# Shaping a nanobody against a bacterial glycosyltransferase

The target is a bacterial PEP-CTERM/exosortase A-associated glycosyltransferase.

Target sequence: MADYQCTLGGNRVDFNDDPRVHEAPEFYCLDPELWQPEIAIPEQQLLPRLPEGGVRLYHSVGHRDERTRSDGVNIKSSHLYLPLIERLRGEGMVLELIEPTGIPNKEVRFLQVQADIFLDMLTYGWFGANIREAMMLGKPVICFIRPEWLESVREELPDYAEELPVVSATPQTVESVLRDLIAHPQKRREIGRRSREFALKWHSASAGGKRFDAIYRALLAGDPLLRHRN

Starting nanobody, numbered sequentially along the chain: QVQLQESGGGLVQAGGSLRLSCVASGRSFLLYDFVWFRQAPGKERKFVAAIKDDGTNYAESVKGRFTISRDNAKNTVHLQMNSLKPEDTAVYYCHSQLQYQPRDYWGKGTQVTVSS

Co-folded model of the target and the binder:
Amino acid sequence: MADYQCTLGGNRVDFNDDPRVHEAPEFYCLDPELWQPEIAIPEQQLLPRLPEGGVRLYHSVGHRDERTRSDGVNIKSSHLYLPLIERLRGEGMVLELIEPTGIPNKEVRFLQVQADIFLDMLTYGWFGANIREAMMLGKPVICFIRPEWLESVREELPDYAEELPVVSATPQTVESVLRDLIAHPQKRREIGRRSREFALKWHSASAGGKRFDAIYRALLAGDPLLRHRN
Amino acid sequence: QVQLQESGGGLVQAGGSLRLSCVASGRSFLLYDFVWFRQAPGKERKFVAAIKDDGTNYAESVKGRFTISRDNAKNTVHLQMNSLKPEDTAVYYCHSQLQYQPRDYWGKGTQVTVSS
């Protein structure tokens, strides 16, 4: 049953140009009941209320592969975000940073849901599980989306590429993007609404099950899988 | 993801005024920047006015006569056109750009005709 090969991220555009290998960013799925915007937060994980206008930022940092025990996700660009956050604080912005370490995946969602903006990788050009979690929780996410990766996804899933709500930024643009999101809570709420709708459509467990079943039925029928499976 | 419908065009005498409207159907109106373009017969489409979060911008030929504005409650962008001249005769197009994304959308246009 190895008739279908795919990648979850940018590996195809960087390391694998075999046209038989599919872009499949949609195959990491979440339980929308466990990752929902209005989950009950255990009292011991409830964060203090911020002053009016305060903004919570979420930035998760993983381990390098040679030193990683089992956490799996390595989110970088702290060297860009941390000095930027400090400068913005110096200008009088009330910003709180959530940097979780060593927290089990299901427990981390209680911290994630309390964040206003997720700060993710600015250099790779695609995203991992943390961003899918943030979108399912209805949160705006800053992450570099590389045009080559997005076009590779568009070849397989044009609606996925068209609908993707991630706020793309580079090391050169991230300050202006972050300042804009901090200053505009209505924008954050609207991007968050789009994020939740996107995640429900593409990354819920039921949505993933339907797409996996469609691939399985095509393989049993002997159909070649179309590049544009939308 | 957004459909744009222009209205308010028509025939008007030189020196008169018109108010164009562009109604955006769809979600996330506040995440879009808007631009009016116009196209005279046999000419290329040209910039008229833009409204973005950081302000408005106008073509030199319309400064002081045209005003772009937006009504977020009604999902509508307006172009108030005063002191109209025959050279303002064109099809006027509403154009939207989704912020943070390489996506844009065009309306079908509305005809403005200014007689001398």

All structures and binding effects here are computed predictions, and none has been measured.

## The binder's three CDR loops

Is the variant with L31W in CDR1 and D53I in CDR2 predicted to retain less affinity than the starting design?

Result: Yes, it is predicted to retain less. One swap enlarges a hydrophobic side chain and the other removes a negative charge. Neither design settles reliably on the target, so contacts cannot explain the difference. The start remains the running best.

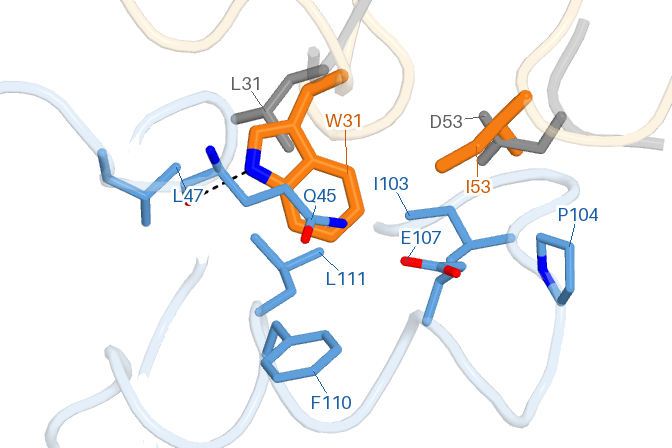
Binder swaps L31W and D53I near target residues L47, E107 and F110, with the old binder laid onto the new pose, old side chains gray, new ones orange and target residues blue. In every panel, a dashed line is a polar contact in that particular model; the text goes by what most predictions agree on, which may be fewer bonds.

Is this binder improved by L31F in CDR1 with R103Y in CDR3?

Result: It appears not; predicted binding worsens. Both positions gain aromatic rings, but the binder's placement stays too uncertain to suggest a cause. Both swaps are dropped.

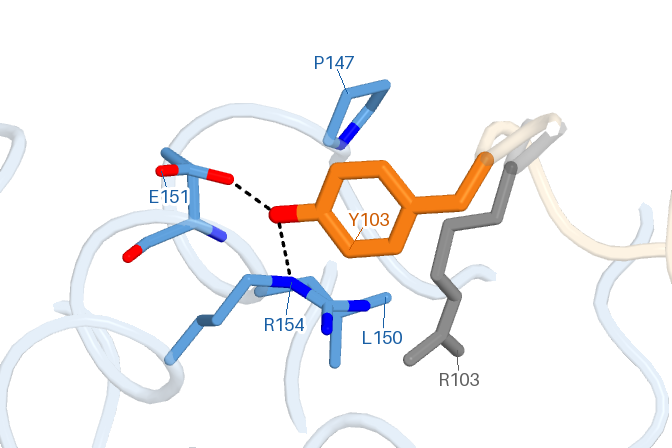
Binder swap R103Y near target residues L150, E151 and R154, with the old binder laid onto the new pose.

Is Q101L, in CDR3, an improvement or a regression over the running best?

Result: A predicted regression. Leucine replaces a polar amide with hydrocarbon, again with no dependable binding geometry to interpret. The starting design stays.

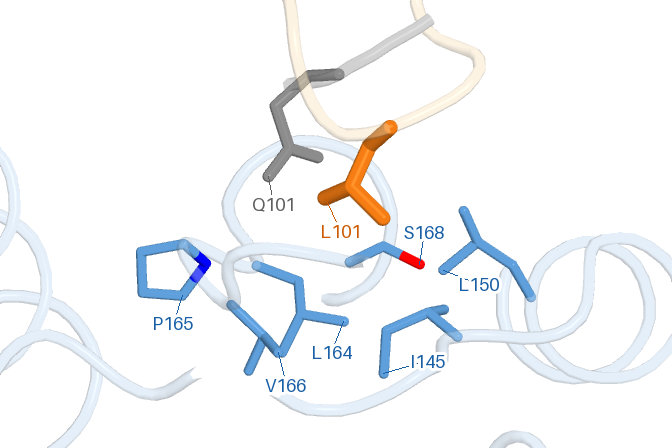
Binder swap Q101L with target residues I145, L164, V166 and S168.

Does L98Y, also in CDR3, affect how the binder binds the target?

Result: It seems to: predicted binding improves greatly. The binder now adopts a defined position, yet its new tyrosine makes no consistent contact with the target. The ring may help indirectly by shaping the loop, though the contacts do not show this. The L98Y variant becomes the running best.

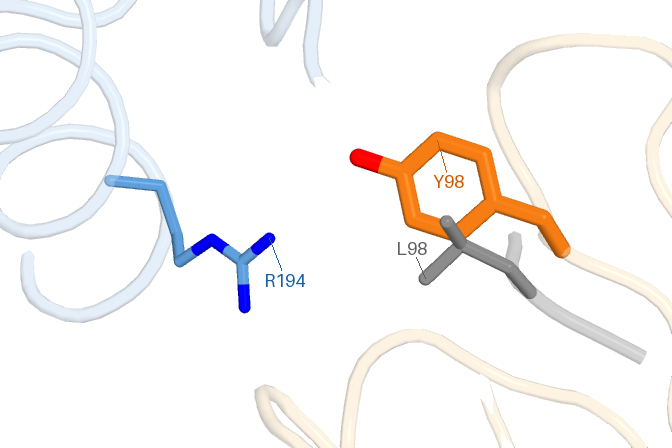
Binder swap L98Y with target residue R194.

## CDR3 and the target's backbone around E162

Is the R103F variant predicted to retain less affinity than the running best?

Result: Yes, it is expected to retain far less. Binder R103 lies against target E162 and hydrogen-bonds to the backbone of E162 and L164. Phenylalanine's ring cannot donate such bonds and rests on target L150 instead. Binder Q101 also loses its bond to the L164 backbone. In this version of the loop, the ring contact apparently cannot replace that polar network, and the swap is dropped.

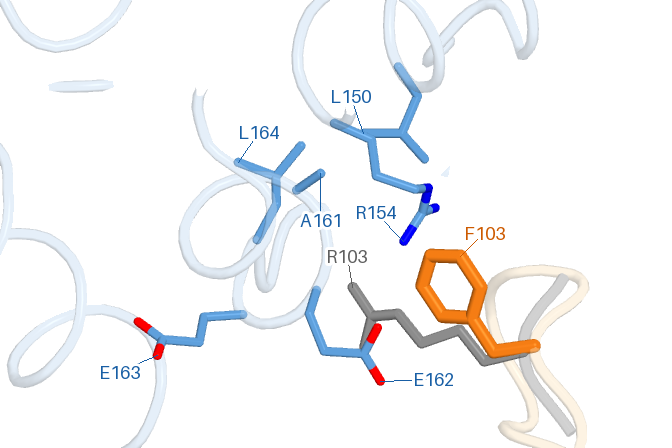
Binder swap R103F with target residues L150, E162 and L164.

Is this binder improved by pairing R103F with K52R in CDR2?

Result: It appears not; predicted binding worsens sharply. Binder K52 has no lasting target contact to lose, whereas replacing R103 again removes its bonds to the target's backbone. The variant cannot be placed reliably, so the part played by K52R is unclear. Neither swap is kept.

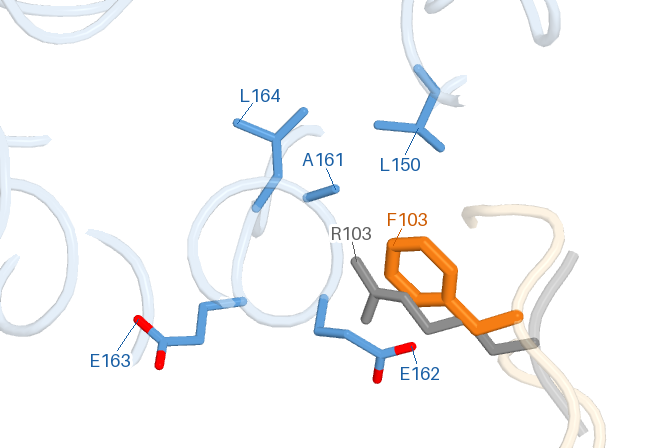
Binder swap R103F with target residues A161, E162 and L164.

Is Q101L together with R103F an improvement or a regression over the running best?

Result: A predicted improvement. Binder Q101 hydrogen-bonds to the backbone of target L164 and V166, while L101 nestles against the target's loop residues I145, L164 and S168. Binder F103 gives up arginine's hydrogen bonds but stays against E162. Elsewhere, binder P102 gains contact with target L150, and binder Y100 loses contact with target L181.

Hydrophobic packing seems to take over from the polar network. Each swap fares worse alone, although Q101L was tested before L98Y, so their value appears to depend on their neighbors. Both join L98Y in the running best.

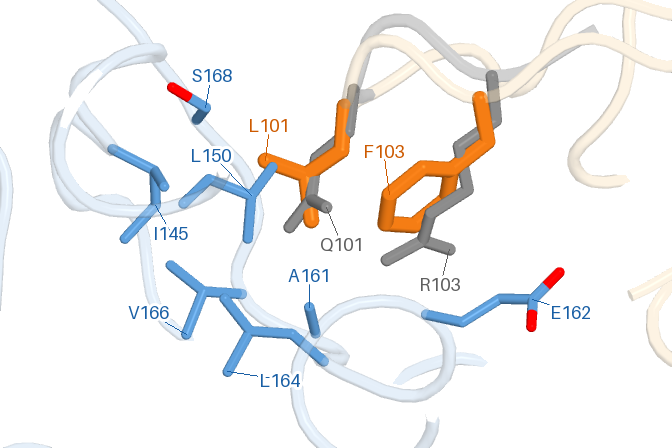
Binder swaps Q101L and R103F with target residues I145, E162, L164 and S168.

## The target's K187 and R194

Does D53A, in CDR2, affect how the binder binds the target?

Result: It seems to: predicted binding weakens greatly. Binder D53 forms a salt bridge with K187 on a target helix, despite sitting near the negatively charged target D180. Alanine only grazes both. The salt bridge probably outweighs the repulsion, and D53 stays.

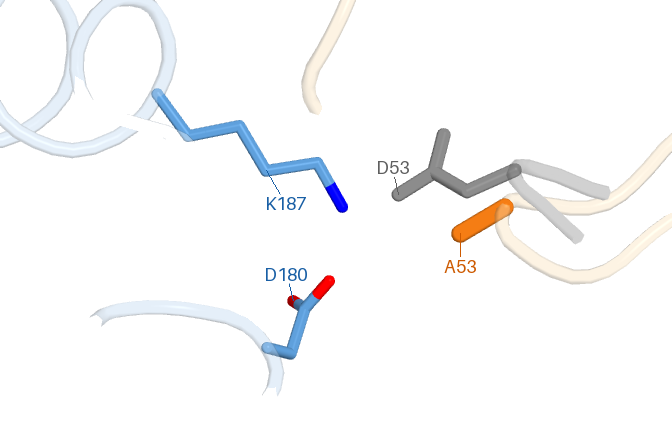
Binder swap D53A with target residues D180 and K187.

Is the variant with Y98L and Q99E in CDR3 predicted to retain less affinity than the running best?

Result: Yes, its predicted affinity is far lower. In the running best, binder Y98 now leans on target R194 and hydrogen-bonds to it, while binder Q99 hydrogen-bonds to target K187. Leucine lacks tyrosine's ring and hydroxyl. Glutamate might seem a good partner for lysine, but the variant finds no dependable placement. The two effects cannot be separated, and both swaps are discarded.

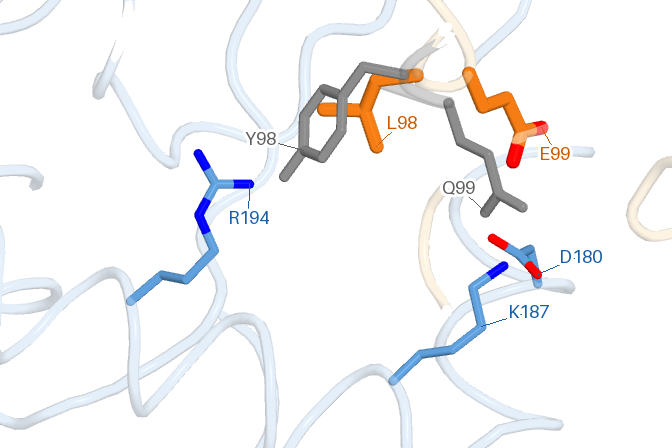
Binder swaps Y98L and Q99E near target residues D180, K187 and R194, with the variant laid onto the earlier design's pose.

## The aromatic side chains of CDR3

Is this binder improved by Y100M with F103R?

Result: It appears not; modelled binding is much worse. Binder Y100 sits against target V167 and I191, hydrogen-bonds to D180 and pairs backbone to backbone with S168. Methionine preserves the packing and backbone bond and also touches target K187, but loses the D180 bond.

Binder R103 lies against target E162, as F103 does, and adds bonds to the backbone of A161, E162 and L164. Meanwhile, binder P102 leaves target L150. The losses plausibly outweigh the new bonds, though neither swap can be blamed alone. The running best stands.

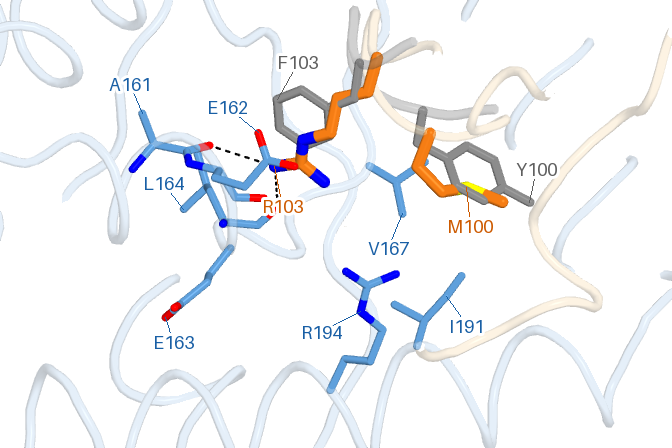
Binder swaps Y100M and F103R with target residues E162, L164, V167 and I191.

Is Y98H with F103Y an improvement or a regression over the running best?

Result: A large predicted regression. Histidine is shorter than tyrosine and may not reach target R194 in the same way, while F103Y adds a hydroxyl to the ring beside target E162. With no trustworthy arrangement for this variant, the cause remains open. Neither swap is carried forward.

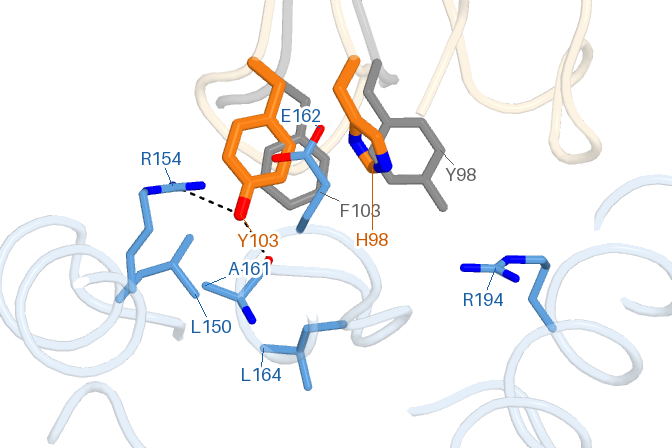
Binder swaps Y98H and F103Y with target residues L150, E162 and R194.

Do Y100R and Y105F affect how the binder binds the target?

Result: They seem to: predicted binding weakens markedly. Binder Y105 only brushes target E162, whereas Y100 covers the hydrophobic target residues V167 and I191. Charged arginine may suit that patch poorly, especially near target K187. However, the variant's position is unresolved and the swaps are not tested separately. Both tyrosines stay.

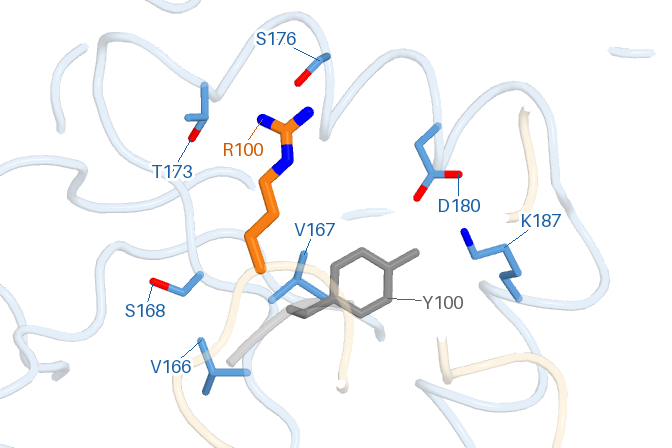
Binder swap Y100R near target residues V167, S168, D180 and K187, with the variant laid onto the earlier design's pose.

Is the variant with Q99N and Y100H predicted to retain less affinity than the running best?

Result: Yes, it is computed to retain less. Binder N99 gives up glutamine's bond to target K187, lies against V166 and V167, and bonds to the P165 backbone. It also takes over the backbone pairing with target S168 from binder position 100. Binder H100 touches target S168 and V177 instead of V167, I191 and D180.

The loop appears to slip along the target, with effects further away. Binder Y98 loses its bond to target R194, binder S28 gains one, and binder R27 brings its positive charge near that same arginine. Binder Q1 gains a backbone hydrogen bond with target E162. This rearrangement seems a poorer fit and is not kept.

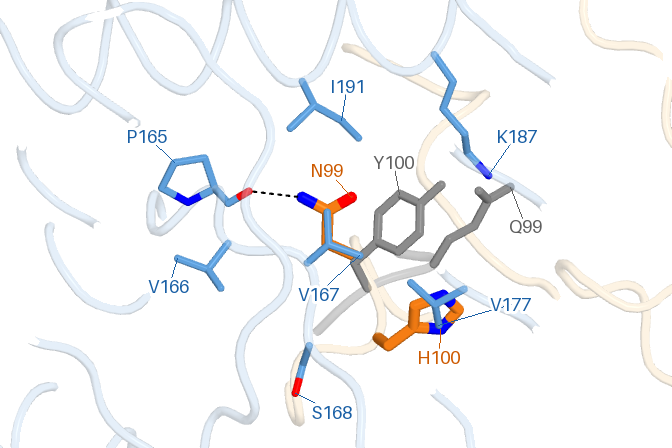
Binder swaps Q99N and Y100H with target residues P165, V167, S168 and V177.

## CDR1 and the base of CDR3

Is this binder improved by R27H in CDR1 with Y105E in CDR3?

Result: It appears not; predicted binding worsens. Binder R27 forms a salt bridge with target E197, despite the nearby positive target R193. Histidine merely skims target E190 and R193. At binder position 105, a faint touch on target E162 gives way to no consistent contact. The lost salt bridge is a plausible cause, but the added negative charge could also matter. Both swaps are dropped.

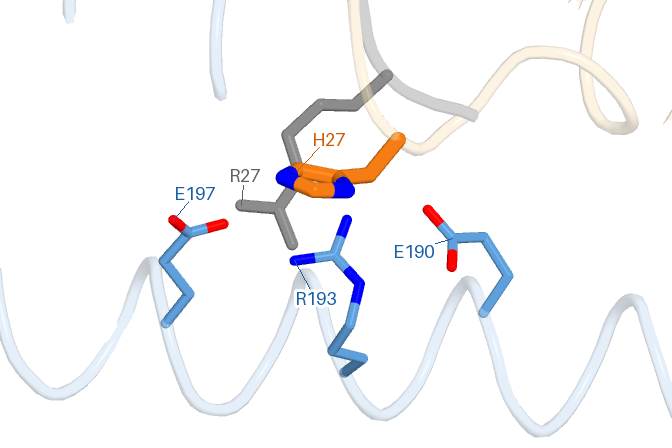
Binder swap R27H with target residues E190, R193 and E197.

Is L30I in CDR1 with D104Q in CDR3 an improvement or a regression over the running best?

Result: A predicted improvement. Binder L30 rests against target K187, and the differently branched isoleucine reaches both Q186 and K187 on that helix. Neither aspartate nor glutamine at binder position 104 holds a steady contact. Broader packing may help, as may an indirect effect of removing the charge, so neither swap earns sole credit. Both enter the running best.

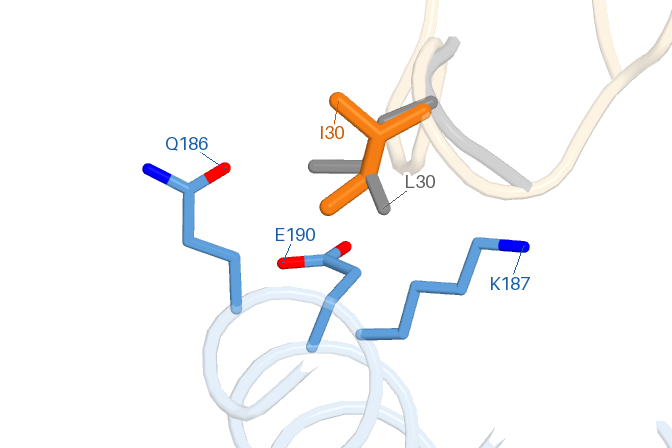
Binder swap L30I with target residues Q186, K187 and E190.

## The whole interface

The best design overall carries L30I, L98Y, Q101L, R103F and D104Q. It has a confidently modelled interface and is predicted to bind far better than the start.

Final sequence: QVQLQESGGGLVQAGGSLRLSCVASGRSFILYDFVWFRQAPGKERKFVAAIKDDGTNYAESVKGRFTISRDNAKNTVHLQMNSLKPEDTAVYYCHSQYQYLPFQYWGKGTQVTVSS

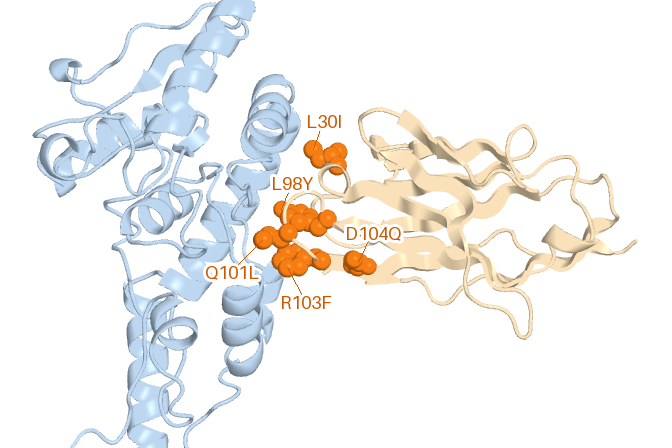
The final complex, with the target pale blue, the binder pale orange and the side chains that differ from the start as orange spheres.

What does this target want from a binder? The predictions favor an aromatic and hydrophobic CDR3 with well-placed hydrogen bonds. Tyrosine at binder position 98 meets target R194, and glutamine at 99 bonds to K187. Tyrosine at 100 covers target V167 and I191 while bonding to D180 and the S168 backbone. Leucine at 101 and phenylalanine at 103 are favored as a pair, the first against target I145 and L164, the second against A161 and E162. Between them, binder P102 rests on target L150, and in the final model binder Y105 bonds to E162.

Along the target's charged helical surface, the predictions favor complementary charges: binder D53 opposite K187 and, less certainly, binder R27 opposite E197. Binder S28 bonds to target E190, while the aliphatic binder residues I30 and L31 together cover target Q186, K187, E190 and I191.

The predictions argue against removing the binder's charge at 53, or placing phenylalanine at 103 while 101 remains glutamine. Every variant that replaces the tyrosine at 98 or 100 also fares worse, although each carries a second swap.